Researcher: The binder covers a mostly helical surface of an Actinomycetes dephospho-CoA kinase, where a hydrophobic patch lies among charged side chains.

The target is: MGVPRILITGMSGVGKSTLLSALGDRGHRVIDTDYGPWKTADGLWDEPRVSELLDSVASVVVAGTVENQGRFYDRLDHRVLLSAPEEVILARVAHRTNNPYGRTESDRRDIRLNLRMIEPLLRTRATMELDGTDPVERLADRVEKLLLE

The starting 94-residue minibinder is: PSEKERLIAENKKILEEIKKVFGEVLESESRKKVLDEVISQFEKAVETIEVEDLKVLLERFKKAKKDKDLLERVKNARNDDDLFHILLRLVNPN

The two are predicted to dock like this:
């Protein structure tokens, strides 16, 4: 029987938190590493804490995009890239109310660089890609299927 | 050459500088595979990325070369996936 450990990764604005919340509402164990005790002060995953999580649970969906996440790739059954077209990302960050990031030209340049230079790199290491423009319940259905393999 | 061809040629020059700085960061022939993979992905963007955006990326690589903590993490990377994600910091240090 599978005991899947799933990473959902992707650039800011693709909808990782929304997807994770939908999975949590369905009763799955979800960890959004942007909150709580999962990062050290330098923005990296707390490696002992993440290692203990992965050792101790039957299944988990973890969301995050951090410098040291690759150290854990051998311990993840799936690495899911959540992506969206550049113009969708730019529109989402321009209109969201909970984070002012993305409203300056400097922010917009960073977003373009991330999507054009970093996202393709994340894609090379992903085992599956999901379109962040799909309805969130459909995305959650896709991830849930991986949990049930 | 057309204006588009000139802009692409400029991007290729900038990418060659990025590759040089990136190679200096790695310091090891054994890590050439990761370098080649990253540069291969960057080459796919050359025809569509704005020249000014790629110049910003080059400056970030030059700054990263002076970042002793980052260089130490690169030196101590456990495997290729670890190294790969450390190097994403070079692209966006924020």
């Amino acid at each position: 029987m599978g005991v899947p450990r799933i990473l959902i990764t992707g650039m800011s604005g693709v909808g990782k938190s929304t997807l994770l919340s939908a999975l949590g509402d369905r009763g799955h164990r979800v960890i959004d590493t942007d909150y709580g005790p999962w990062k050290t002060a330098d923005g990296l995953w707390d490696e002992p804490r993440v290692s203990e999580l992965l050792d101790s649970v039957a299944s988990v969906v973890v969301a995050g995009t951090v410098e040291n996440q690759g150290r854990f790739y051998d311990r993840l059954d799936h690495r899911v890239l959540l992506s969206a077209p550049e113009e969708v990302i730019l529109a989402r960050v321009a209109h969201r109310t909970n984070n002012p990031y993305g409203r300056t030209e400097s922010d917009r340049r960073d977003i373009r660089l991330n999507l054009r230079m970093i996202e393709p790199l994340l894609r090379t290491r992903a085992t599956m890609e999901l379109d962040g423009t799909d309805p969130v319940e459909r995305l959650a259905d896709r991830v849930e299927k991986l949990l049930l393999e | 050459p057309s204006e588009k061809e000139r802009l692409i040629a400029e991007n290729k020059k900038i990418l060659e500088e990025i590759k040089k700085v990136f190679g200096e960061v790695l310091e090891s022939e054994s890590r050439k595979k990761v370098l080649d993979e990253v540069i291969s992905q960057f080459e796919k963007a050359v025809e569509t990325i704005e020249v000014e955006d790629l110049k910003v990326l080059l400056e970030r690589f030059k700054k990263a070369k002076k970042d002793k903590d980052l260089l130490e993490r690169v030196k101590n990377a456990r495997n290729d996936d670890d190294l790969f994600h450390i190097l994403l910091r070079l692209v966006n240090p924020n």

Modeller: Binder helices 2, 3 and 5 surround the target's Met117, Ile118 and Leu121, with salt bridges around them. All structures and outcomes here are computed, with no experimental backing.

Researcher: Call the best design so far the reference. True or false: Ile49Val/Leu88Phe changes binding very little.

Modeller: True; predicted binding is about the same. The shorter loop residue Val49 loses the target's Met117 and only grazes Arg116. Phe88, on helix 5, keeps target Ile118 but trades Leu121 and Leu122 for Thr65, Val66 and Glu67. The pose shifts, and gains may offset losses.

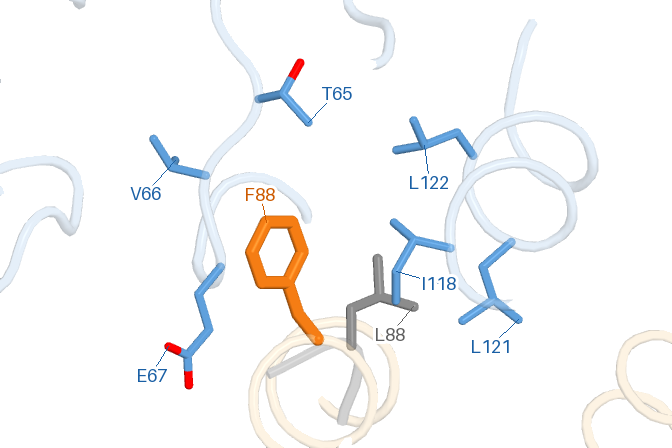
Leu88Phe near target Glu67, Ile118 and Leu121, with the old side chain gray, the new one orange and target residues blue. Throughout, dashed lines are the polar contacts of just the one model drawn; the text goes by what most predictions agree on, which may be fewer bonds.

Researcher: How does Val38Trp/Val56Gln/Phe84Trp look?

Modeller: Very poor; predicted binding deteriorates sharply. In the reference, Val38 and Phe84 both rest on target Leu121, and Val56 meets target Arg109 and Leu113. Two tryptophans may crowd Leu121, but the mutant has no reliable pose to inspect.

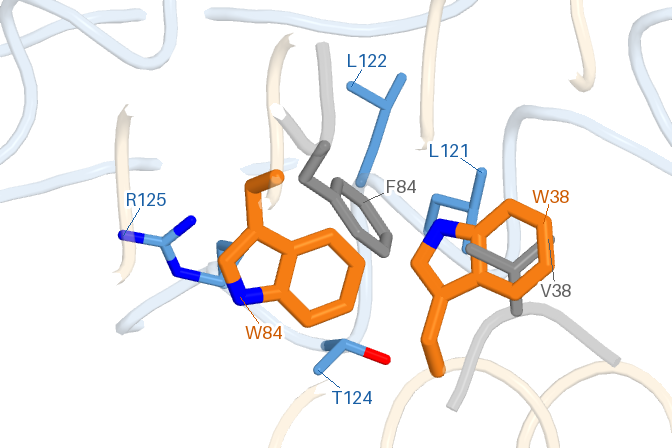
Phe84Trp and Val38Trp with target Leu121 and Arg125.

Researcher: Does Gln41Leu/Leu54Phe improve affinity?

Modeller: No, predicted affinity drops. On helix 2, Leu41 keeps target Leu121 but exchanges Thr124 for Pro120. On helix 3, Phe54 loses leucine's faint touch on target Met117. These modest changes don't clearly explain the drop.

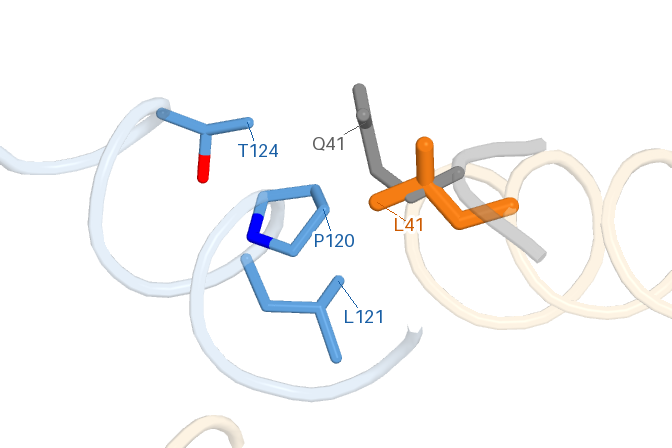
Gln41Leu with target Pro120, Leu121 and Thr124.

Researcher: Does Glu37Asp/Arg60Lys/Phe84Arg give the target a stronger partner?

Modeller: No, a far weaker one is predicted, and it cannot be placed with confidence. The reference's Glu37 and Arg60 form salt bridges with target Arg125 and Asp110. Shorter replacements may reach less well, while Arg84 could bring positive charge beside Arg125.

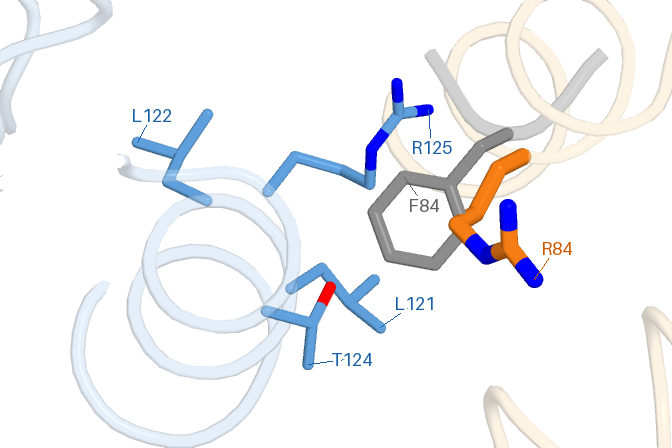
Phe84Arg with target Leu121 and Arg125.

Researcher: True or false: Arg78Gln/Phe84Glu/Arg89Asp makes little difference.

Modeller: False; predicted binding improves greatly, and this becomes the reference. Glu84 swaps aromatic packing for a salt bridge to target Arg125, which binder Glu37 relinquishes. In a loop, Gln78 loses a bridge to target Glu47 but removes a like charge near Arg71. Asp89 replaces a bridge to target Glu67 with probable repulsion. Meanwhile, binder Ala45 and Val46 gain contact with target Met117. No single mutation can take the credit.

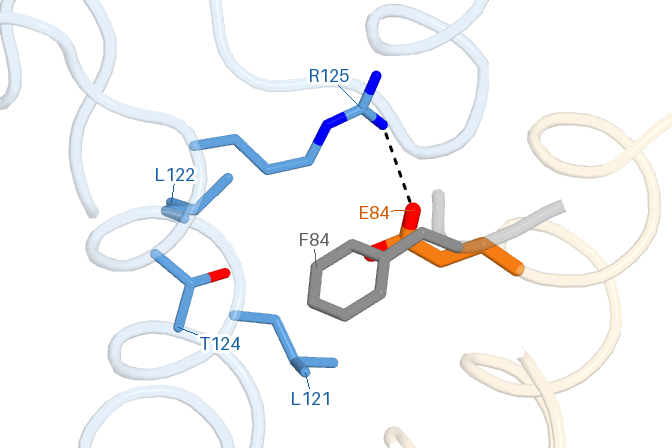
Phe84Glu with target Leu121 and Arg125.

Researcher: How does Val38Ile/Phe42Tyr/Ala45Ser look for binding?

Modeller: Poor; modelled binding deteriorates greatly, leaving no dependable pose. In the reference, these helix 2 residues cover target Met117 and Leu121. Added bulk and two hydroxyls may fit badly against that nonpolar surface.

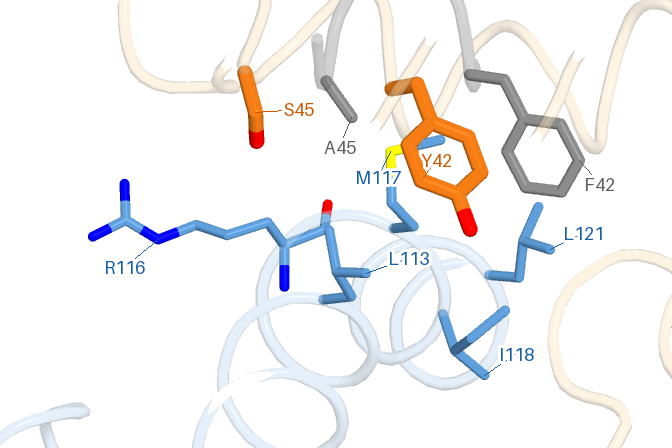
Phe42Tyr and Ala45Ser, laid onto the reference pose, with target Met117 and Leu121.

Researcher: Is affinity higher with Gln78Lys/Glu84Phe?

Modeller: No, it is predicted to fall. Lys78 lies against target Arg71, and Phe84 trades the salt bridge for packing against target Leu121 and Arg125. The binder shifts, and its Ala45 and Val46 leave target Met117, which may account for the loss.

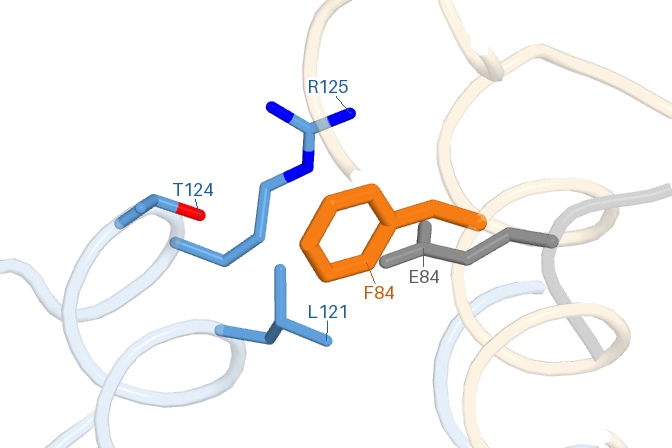
Glu84Phe with target Leu121, Thr124 and Arg125.

Researcher: Would Leu57Tyr/Asp81Glu make a stronger partner?

Modeller: No, a much weaker one is expected. The reference's Leu57 sits against target Leu113 and Met117, while its Asp81 meets target Gly70 and Arg71 and pairs with Arg125. Both replacements are larger and might not fit, though the mutant's placement is too uncertain to tell.

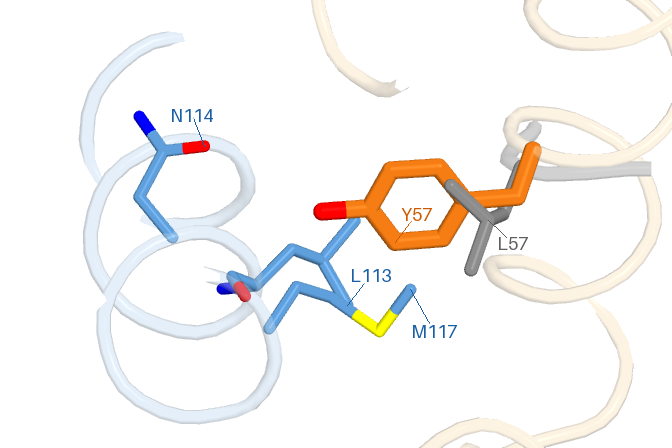
Leu57Tyr with target Leu113, Asn114 and Met117.

Researcher: True or false: Ile86Val/Asp89Arg leaves binding much as it is.

Modeller: False; predicted binding improves, making this the reference. On helix 5, Arg89 turns a like-charge encounter with target Glu67 into a salt bridge, and Val86 just brushes that glutamate. Binder Arg73 also regains its bridge to it. Better charge matching is a plausible cause, although valine may contribute.

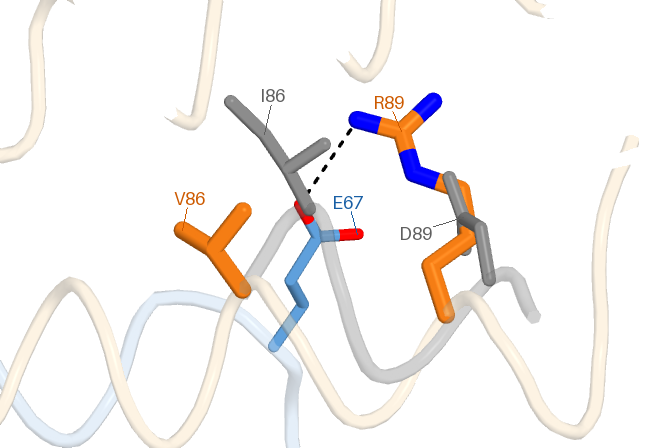
Asp89Arg and Ile86Val with target Glu67.

Researcher: What is the outlook for Leu57Gly/Glu84Asp/Arg89Ser?

Modeller: Unremarkable, with predicted binding about unchanged, so the reference stays. Gly57 gives up packing against target Leu113 and Met117, but binder Asp53 and Val56 pick up Leu113. Asp84 keeps the bridge to target Arg125, and Ser89 hydrogen-bonds to target Glu67. These contacts may compensate.

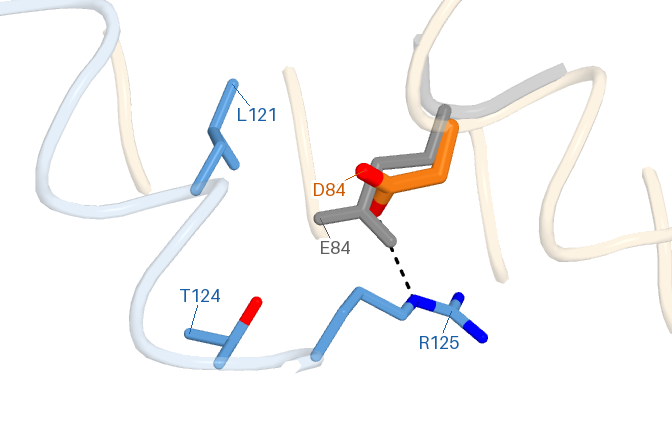
Glu84Asp with target Thr124 and Arg125.

Researcher: Does Ile14Thr/Gln78Lys raise affinity?

Modeller: No, computed affinity is steady, and the mutant is set aside. Position 14, on helix 1, has no lasting target contact either way, and Lys78 rests against target Arg71 just as glutamine does.

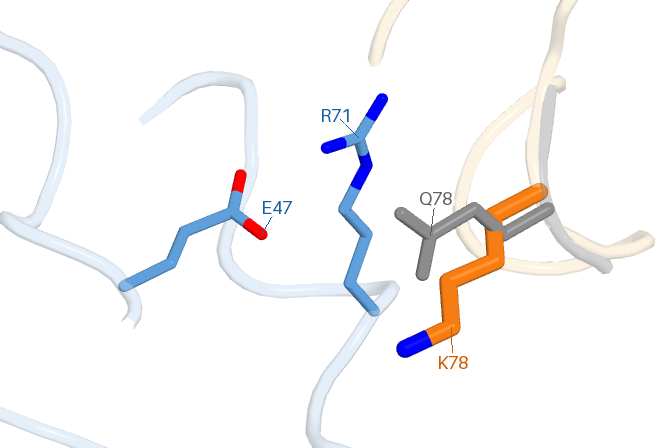
Gln78Lys with target Glu47 and Arg71.

Researcher: Is Phe42Leu/Glu84Ser a stronger partner than the reference?

Modeller: No, it is predicted to be far weaker. Leu42 keeps target Met117 but loses Leu121. Ser84 touches Leu121 but gives up the bonds to target Thr124 and Arg125. Binder Gln41, Ala45 and Val46 also lose contacts, suggesting that helix 2 sits less snugly.

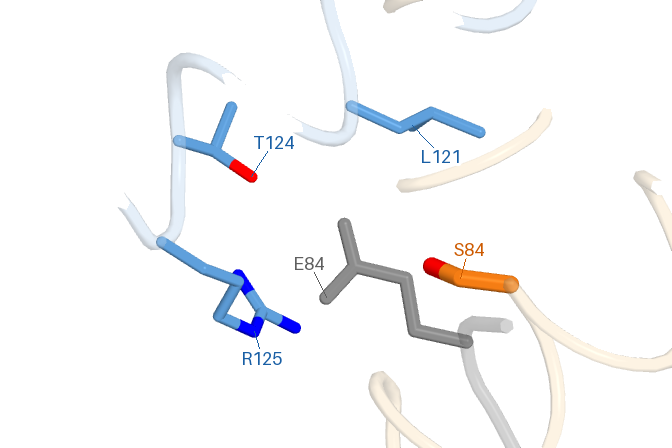
Glu84Ser with target Leu121, Thr124 and Arg125.

Researcher: True or false: Arg60Leu/Gln78Glu/Glu84Arg changes binding very little.

Modeller: True, as modelled, and the reference stands. Leu60 loses the bridge to target Asp110, and Arg84 lies against target Arg125 despite their shared charge. Glu78 gains a bridge to target Arg71, though near the acidic Glu47. The contacts don't fully explain this tolerance.

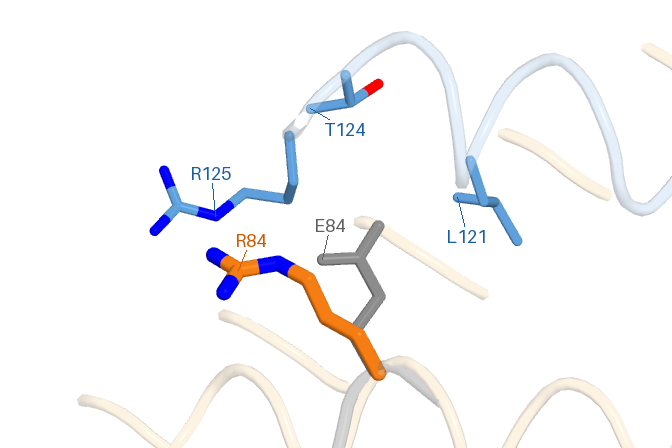
Glu84Arg with target Thr124 and Arg125.

Researcher: How does Ile14Thr/Glu84Phe look?

Modeller: Promising: predicted binding improves, and both mutations carry forward. Thr14 still has no steady target contact. Phe84 exchanges its polar bonds for packing against target Leu121 and Arg125, while binder Glu37 takes over the Arg125 bridge. Glu84Phe also appears in an earlier, losing mutant, so its effect may depend on the surrounding sequence.

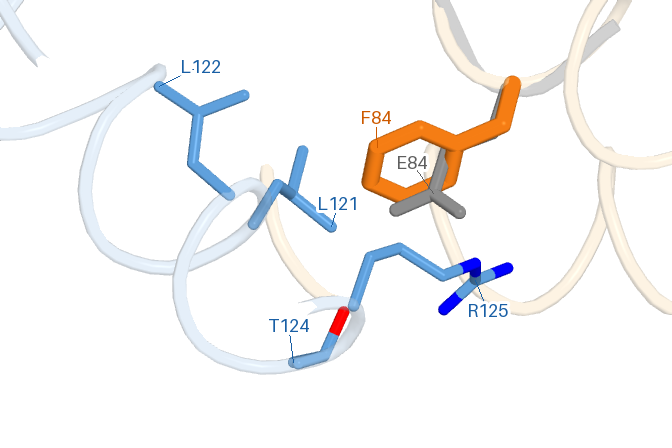
Glu84Phe with target Leu121, Leu122 and Arg125.

Researcher: Which design comes out best overall?

Modeller: First there is Thr48Asp/Asp81Trp/Asp82Glu to consider. Its predicted affinity drops steeply. Asp48 loses the backbone hydrogen bond to target Arg116. Trp81 keeps target Gly70 but loses Tyr73 and the Arg125 bridge, while Glu82 preserves the bridge to target Arg71. The pose shifts and binder Glu37 also loses Arg125, so leaving that arginine unpaired may be costly.

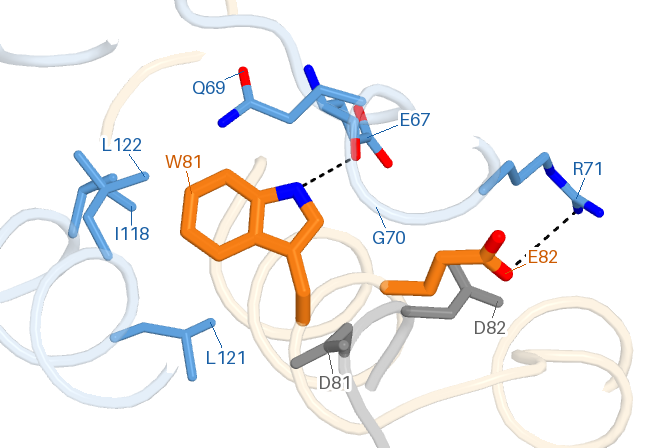
Asp81Trp and Asp82Glu, with the old binder laid onto the new pose, near target Gly70 and Arg71.

Researcher: So where does that leave the sequence?

Modeller: The best design is: PSEKERLIAENKKTLEEIKKVFGEVLESESRKKVLDEVISQFEKAVETIEVEDLKVLLERFKKAKKDKDLLERVKNAQNDDDLFHVLLRLVNPN

It differs from the start by Ile14Thr/Arg78Gln/Ile86Val and is predicted to bind far better, with a confidently modelled interface.

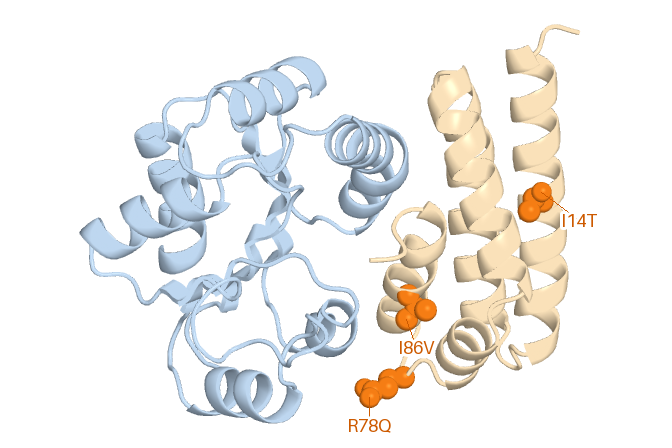
The final complex, with the target pale blue, the binder pale orange and side chains that differ from the start as orange spheres.

Researcher: What does this target want from a binder?

Modeller: The predictions favor close nonpolar packing over target Met117, Ile118 and Leu121, supplied by binder Val38, Phe42, Ala45, Val46, Ile49, Leu88 and Val91. Around that core they favor complementary charges: binder Glu37 and Asp81 for target Arg125, binder Asp82 for target Arg71, and binder Arg73 and Arg89 for target Glu67.

The best design has neutral glutamine at 78 and phenylalanine at 84, though both positions accept charged residues in some combinations. The predictions argue against enlarging binder positions 38, 57 or 81, replacing Phe42, or adding hydroxyls to the core, with the caution that each of those changes appears only alongside others.